The target is the bacterial enzyme 2-amino-4-hydroxy-6-hydroxymethyldihydropteridine pyrophosphokinase.

Target sequence: MTAPTRAYVAFGANLGDPAAAFALALERIAALPGTRIAARSALYRTAPVGVGVDLSSQPDYINAVIALDTTLAPHALLDALLAIEHEGGRTRDYHQAPRTMDLDLLLHGDTVLDDAGLVLPHPRMHQRAFVLQPLAEIAPTAVVPRHGAVADLLAGVSGQAIQRL

Starting minibinder sequence: MSESEREQQRKGRKFLAKLDEIEKKMAAGEFVSEEEREELKSLFEGLSPKIQEYYWKTYPLKNVLN

Predicted starting complex, target first:
Amino acid sequence: MTAPTRAYVAFGANLGDPAAAFALALERIAALPGTRIAARSALYRTAPVGVGVDLSSQPDYINAVIALDTTLAPHALLDALLAIEHEGGRTRDYHQAPRTMDLDLLLHGDTVLDDAGLVLPHPRMHQRAFVLQPLAEIAPTAVVPRHGAVADLLAGVSGQAIQRL
Amino acid sequence: MSESEREQQRKGRKFLAKLDEIEKKMAAGEFVSEEEREELKSLFEGLSPKIQEYYWKTYPLKNVLN
């Protein structure tokens, strides 16, 4: 008997209707085999993150985190999340086309994985308020393997502008 | 792990190591040459389409690959 594993997925969008995209993402994730939504954060508005340019002229991003319980293994869950992104109207030429939404696998239980097609914990989550803030909302006691408690990590990114909606 | 999977693991590690090097230079305000950017692009193009998609969404590659 395989018990479900707690996983966390980051949602992001900066085009179209982010609230509708979030609702669609939740619906598609809930339809995955052996998977249910355990919690979802509020939507958050964040300024774009970039290097060396005037960021005030770029559109804000809408972010959230989803907690799910799943029997899917990490690579299977990643493949499913990528498929959901593609169903949202993604073109195959990811270099040139904007995405309607992004779904990033953040954590899959306590798994530490360093494969060419998947790194867990997500390699940048510990540096991002737009991940840590919504994650802390729905999982205040969560620990990021190798990096520590979400509550501690969140204090380290307090300089990043983020607004709960 | 198959021979193809091992090759992709090796290529991926090489790309991520070069990406890390370039990102450290950018964070330090150091110049990143056109040759360094072209090398990173060549390494990226050597990865399978699935891994390319994953890296593109996972790392801020738009800032370094033009």

All structures and binding effects described here are computed predictions, and none has been measured.

The first mutant, K62E in helix 4 of the binder, is predicted to bind far better than the starting design. Neither side chain holds a steady contact with the target, and binder residues F44 and Q52 lose contacts with target H95 and Y94, respectively. The contacts therefore do not explain the gain, although the charge reversal may suit a site containing several arginines. This mutant becomes the incumbent, the best design so far and the background for further substitutions.

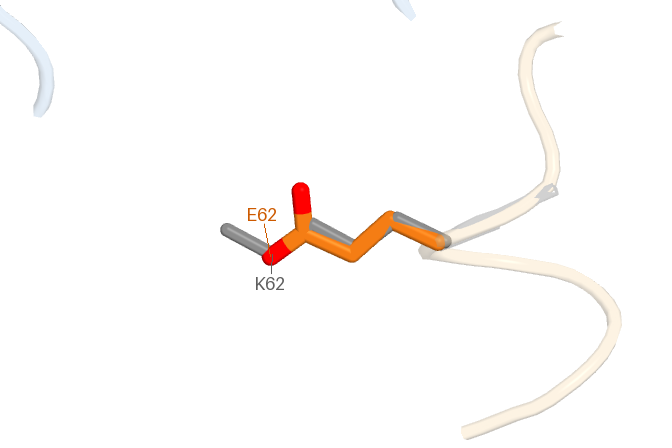
Binder substitution K62E, with the old side chain gray and the new one orange; target residues, blue in close-ups, are too distant to be drawn here. Here and below, any dashes link polar atoms that lie close in one sampled model; the text goes by what most predictions agree on, which may be fewer bonds.

With Y54H, in helix 3, predicted binding is far worse. The incumbent's tyrosine rests against target L78, G117 and L118 and hydrogen bonds to the backbone of target V119, whereas the mutant cannot be placed reliably on the target. The smaller, more polar histidine probably cannot supply the same packing and reach.

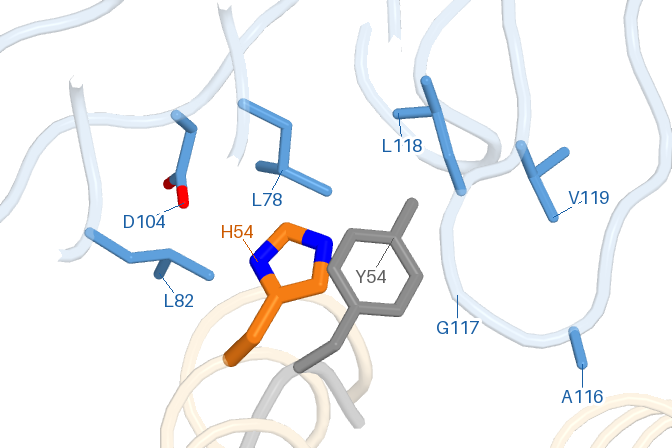
Y54H among target L78, L82, D104 and A116 to V119.

The double mutant Q8M, Y54W is also predicted to bind far worse. Binder Q8 only grazes target A116, while Y54 is closely engaged, and the mutant has no dependable bound arrangement. A tryptophan too bulky for the tyrosine's place is a plausible cause, but the two effects are not separated.

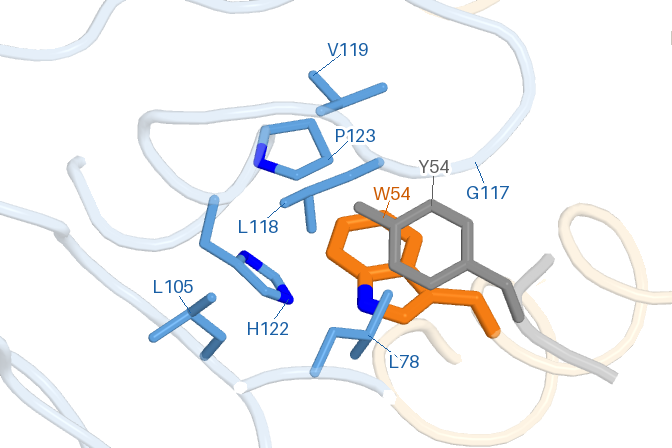
Y54W with target L78, L105, G117 to V119, H122 and P123.

Y55P gives a mutant predicted to bind far worse than the incumbent. Binder Y55 lies against target A116 and hydrogen bonds to its backbone; with proline, the binder's placement becomes uncertain. Proline lacks both the aromatic ring and the hydroxyl, and may also distort helix 3, which carries most of the interface.

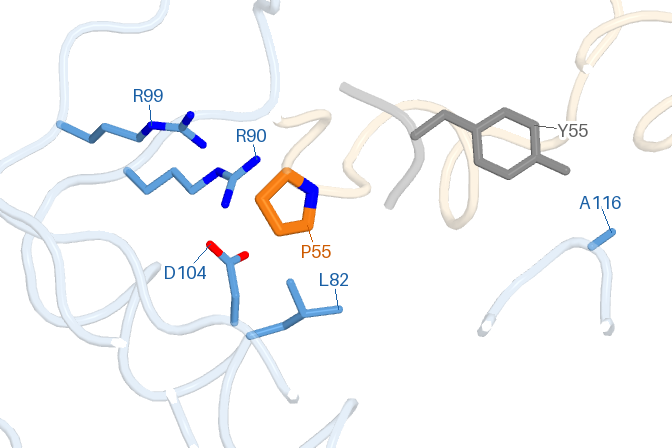
Y55P laid onto the incumbent's pose, with target L82, R90, R99, D104 and A116.

Combining Q9F with N66T makes predicted binding worse. In helix 1, phenylalanine keeps the glutamine's packing against target D115 and A116 but cannot form its hydrogen bond to the A116 backbone. The binder's terminal residue 66 has no lasting contact in either form, so the lost bond is the likelier cause, though it is not isolated.

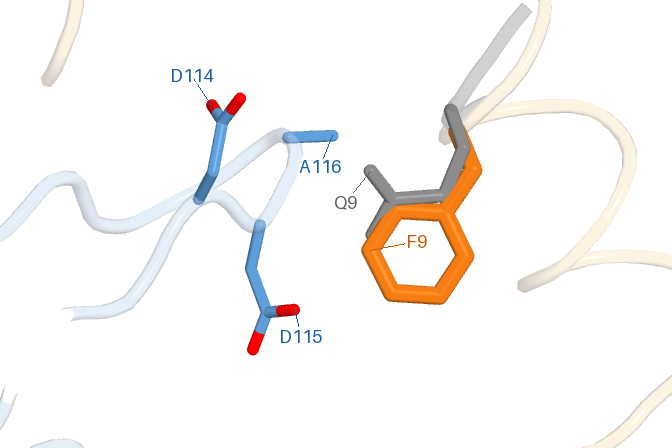
Q9F beside target D114, D115 and A116.

The Y54I mutant is predicted to bind far worse. Isoleucine still touches target G117 and picks up L82, but gives up the tyrosine's contacts with target L78 and L118 and its bond to V119. Hydrophobicity alone seems insufficient when the side chain is short and branched.

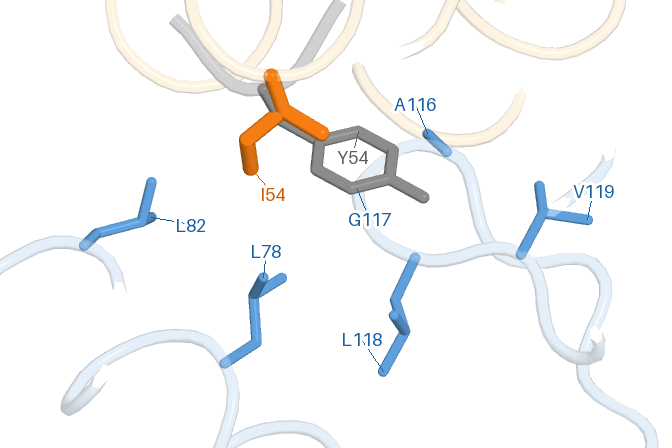
Y54I with target L78, L82 and A116 to V119.

When Q9L is paired with Y59V, the design is predicted to bind far worse. Leucine lies against target D114 and D115, without the glutamine's hold on A116. In helix 3, valine retains the tyrosine's contact with target R124 but not P123. Binder Y55 also loses its packing and hydrogen bond at target A116, so the damage appears spread out and cannot be assigned to one substitution.

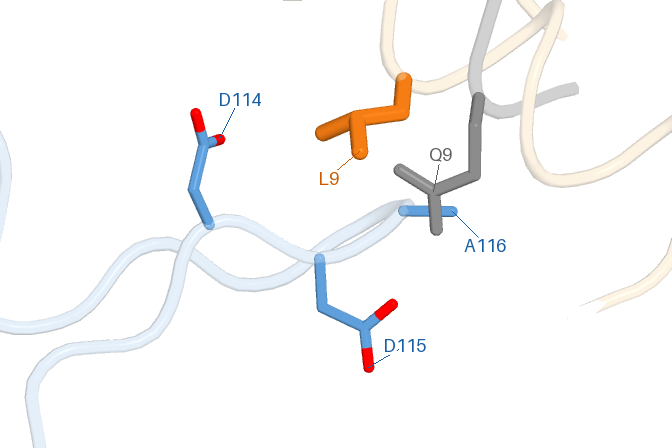
Q9L beside target D114, D115 and A116.

Q52W, in helix 3, worsens predicted binding. Neither the incumbent's glutamine nor the tryptophan engages the target consistently, and the contacts leave this result unexplained.

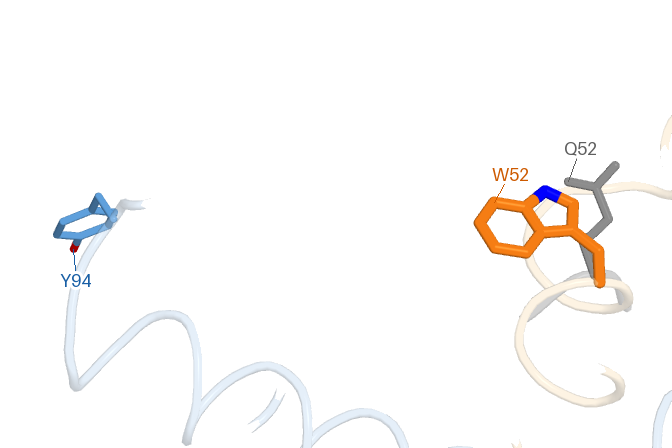
Q52W near target Y94.

A mutant carrying K50Q and W56M, both in helix 3, is predicted to bind far worse. In the incumbent, K50 forms a salt bridge with target D79, while W56 has no stable partner. No trustworthy complex emerges for the mutant. Neutral glutamine cannot preserve the charge pair, which may account for the decline, although W56M could contribute.

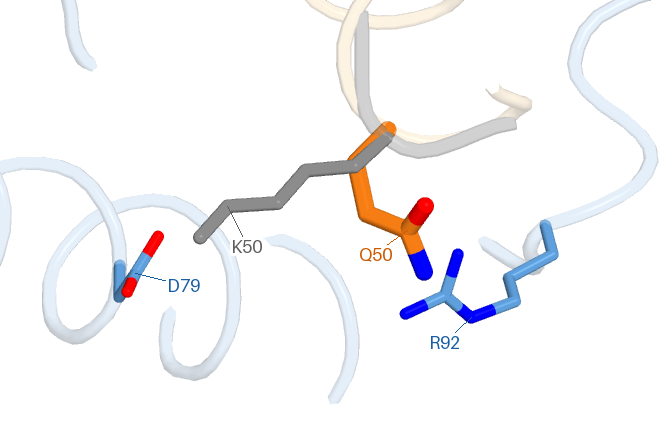
K50Q with target D79 and R92.

The F44Y mutant, altered in helix 2, is predicted to bind about as well as the incumbent. Where phenylalanine has no persistent contact, tyrosine packs against target H95 and hydrogen bonds to it. Binder E53 and W56 also gain contacts with target Y94 and H95, respectively. These additions along the target loop bring no evident benefit, and the substitution is not kept.

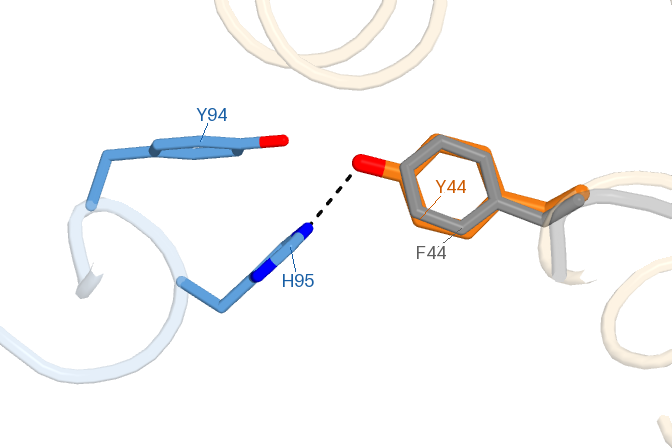
F44Y beside target Y94 and H95.

With P60L, in the loop after helix 3, the design is predicted to bind better. Proline only brushes target R124 and R128, whereas leucine settles against R128, and the backbone of binder T58 gains a hydrogen bond to that arginine. Binder K57 meanwhile shifts its packing from target L82 to E85. Leucine may both cover the arginine's aliphatic stem and relax a backbone constrained by proline. P60L joins K62E in the incumbent.

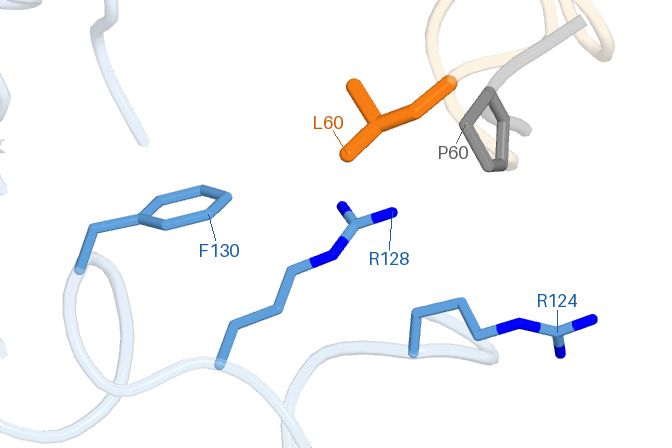
P60L with target R124, R128 and F130.

Predicted binding is far worse for Y54A. A methyl group can hardly replace the ring that lies against target L78, G117 and L118, or the bond to V119, and the mutant has no well-defined position on the target.

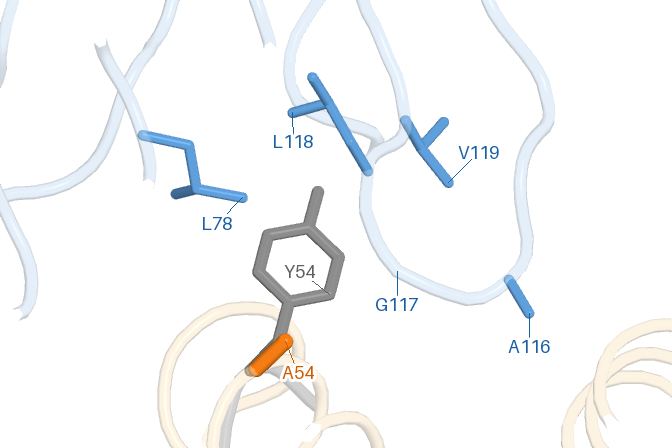
Y54A laid onto the incumbent's pose, with target L78 and A116 to V119.

Together, K57N and L60Y yield a mutant predicted to bind worse. Binder K57, in helix 3, forms salt bridges with target E85 and D104 and a hydrogen bond to the L103 backbone; asparagine replaces these with a hydrogen bond to target R90. The new tyrosine leans on target R99, whereas leucine meets R128. Removing a positive charge from an acidic patch is probably costly, but either substitution could be responsible.

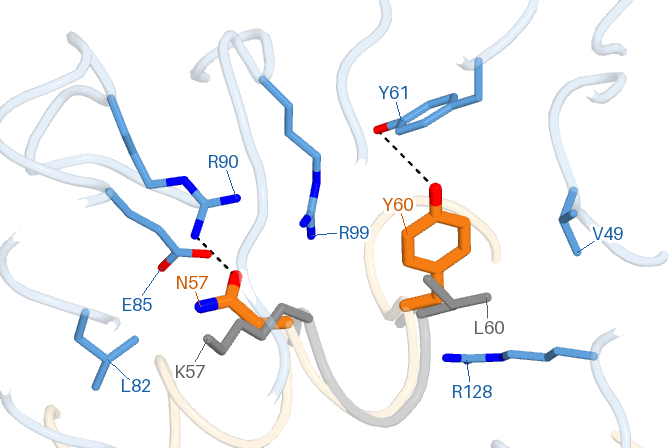
K57N and L60Y with target residues including L82, E85, R90, R99 and R128.

The Y54R mutant is predicted to bind far worse. Arginine keeps contact with target L78 and G117 and adds a salt bridge to D79, but loses L118 and the V119 hydrogen bond. Binder Q9 also moves its hydrogen bond from the target's A116 backbone to D115. A new charge pair apparently cannot compensate for the tyrosine's fit.

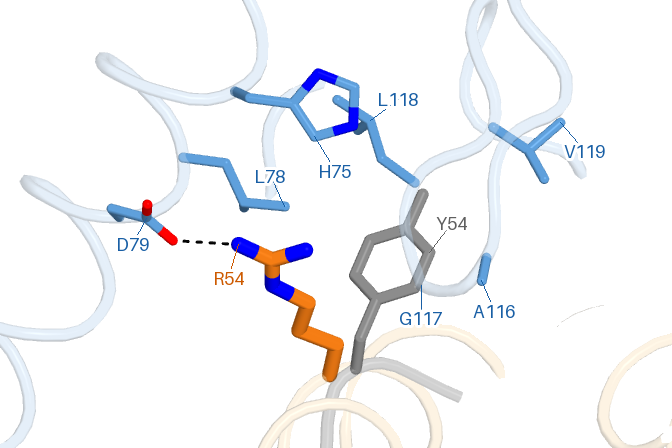
Y54R among target H75, L78, D79 and A116 to V119.

E23P leads to worse predicted binding. The binder's glutamate forms a salt bridge with target R124, while proline makes no sustained contact. Both the missing charge and strain in helix 1 could contribute.

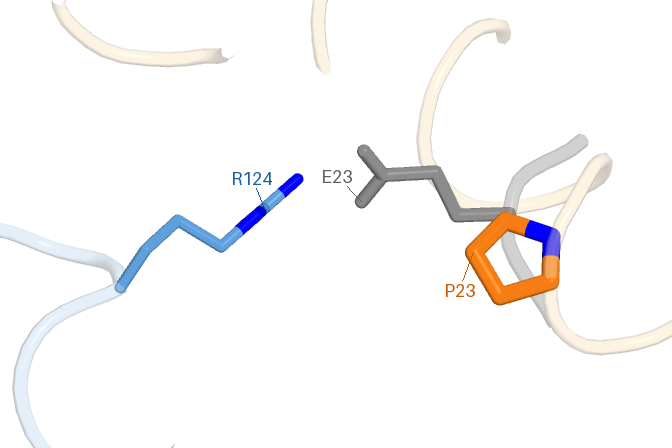
E23P near target R124.

The design bearing W56R is predicted to bind worse. In the present incumbent, the tryptophan lies against target Y94, but arginine finds no regular partner. The loss of aromatic packing is a reasonable explanation, perhaps compounded by placing a positive charge near target R90 and R92.

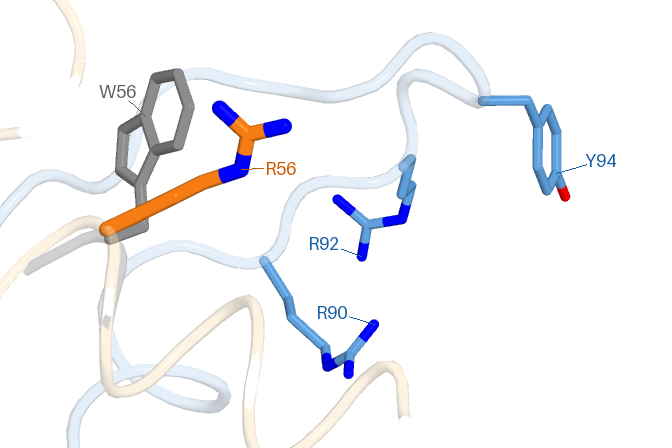
W56R with target R90, R92 and Y94.

For the adjacent substitutions Y54F and Y55R, predicted binding is far worse. The two tyrosines hydrogen bond to the target backbone at V119 and A116, respectively, and the mutant's binding mode is unresolved. Changing both may release the binder from this stretch of the target, although the pair alone does not show how the cost divides.

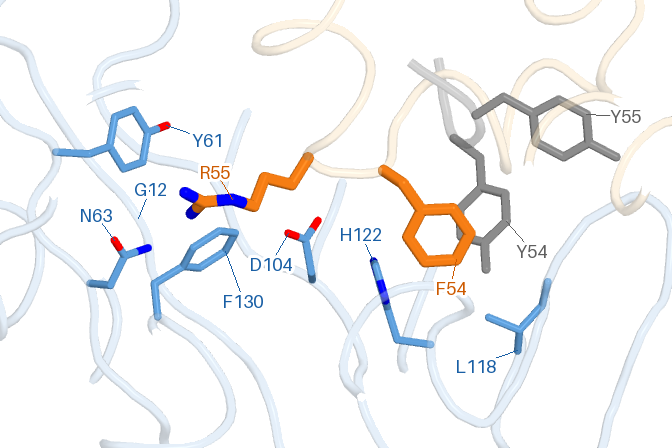
Y54F and Y55R with target G12, Y61, N63, D104, L118, H122 and F130.

With Y54F alone, the design is predicted to bind worse. Phenylalanine preserves packing against target L78, G117 and L118 and touches V119, but cannot hydrogen bond to it. New contacts from binder M26 to target V51 and from binder N63 to the target V49 backbone do not offset the change. The penalty is milder than for other replacements of Y54, suggesting that ring and hydroxyl both matter. It also implies that Y55R adds to the loss in the preceding pair.

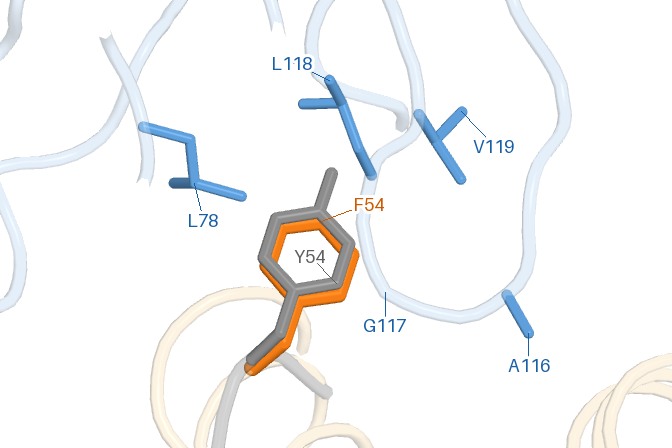
Y54F with target L78 and A116 to V119.

The mutant combining G12A and F44L is predicted to bind better. In helix 1, alanine reaches target A116, where glycine has no steady contact, and binder E53 gains packing against target Y94. Binder residue 44 stays unengaged as either phenylalanine or leucine. The added methyl may fill a small gap and stabilize its helix, but neither substitution is tested alone. Both are carried forward.

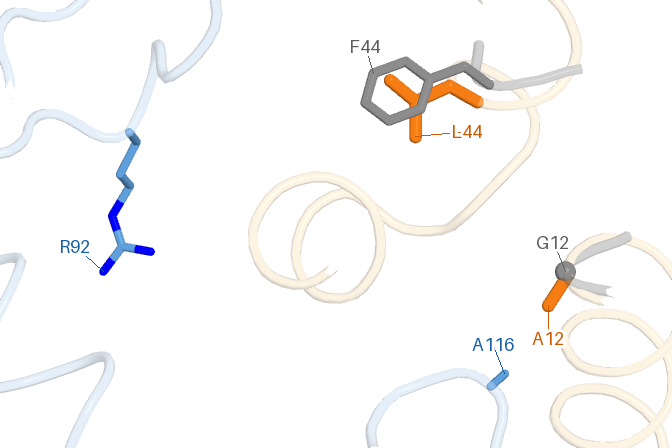
F44L and G12A with target R92 and A116.

The best design overall thus carries G12A, F44L, P60L and K62E. It is predicted to bind far better than the starting design, and its interface is modelled with confidence.

Final sequence: MSESEREQQRKARKFLAKLDEIEKKMAAGEFVSEEEREELKSLLEGLSPKIQEYYWKTYLLENVLN

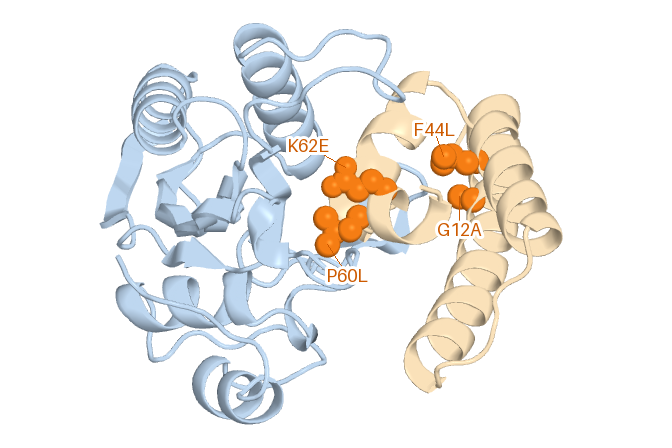
The final complex, with the target pale blue, the binder pale orange and side chains that differ from the start as orange spheres.

For this target, the predictions favor a binder that presents tyrosines at positions 54 and 55 of helix 3. Y54 packs against target L78, G117 and L118 while bonding to the V119 backbone, and no tested replacement matches it. Y55 bonds to the backbone of target A116, around which binder Q9, A12 and I51 also gather. Further along, the favored arrangement has an aromatic W56 at the target's Y94–H95 loop, T58 and Y59 against target P123, and leucine at position 60 against target R128.

Around this core, the predictions favor complementary charges: binder K50 with target D79, binder K57 with target E85 and D104, and binder E23 with target R124. Binder E62 also pairs with target R99 in the final model. The evidence for binder positions 9, 12, 50, 57 and 59 comes from double mutants and is less certain. The changes to avoid are proline within the contacting helices, removal of these charge pairs and loss of hydrogen bonds to the target backbone, even when the replacement adds contacts elsewhere.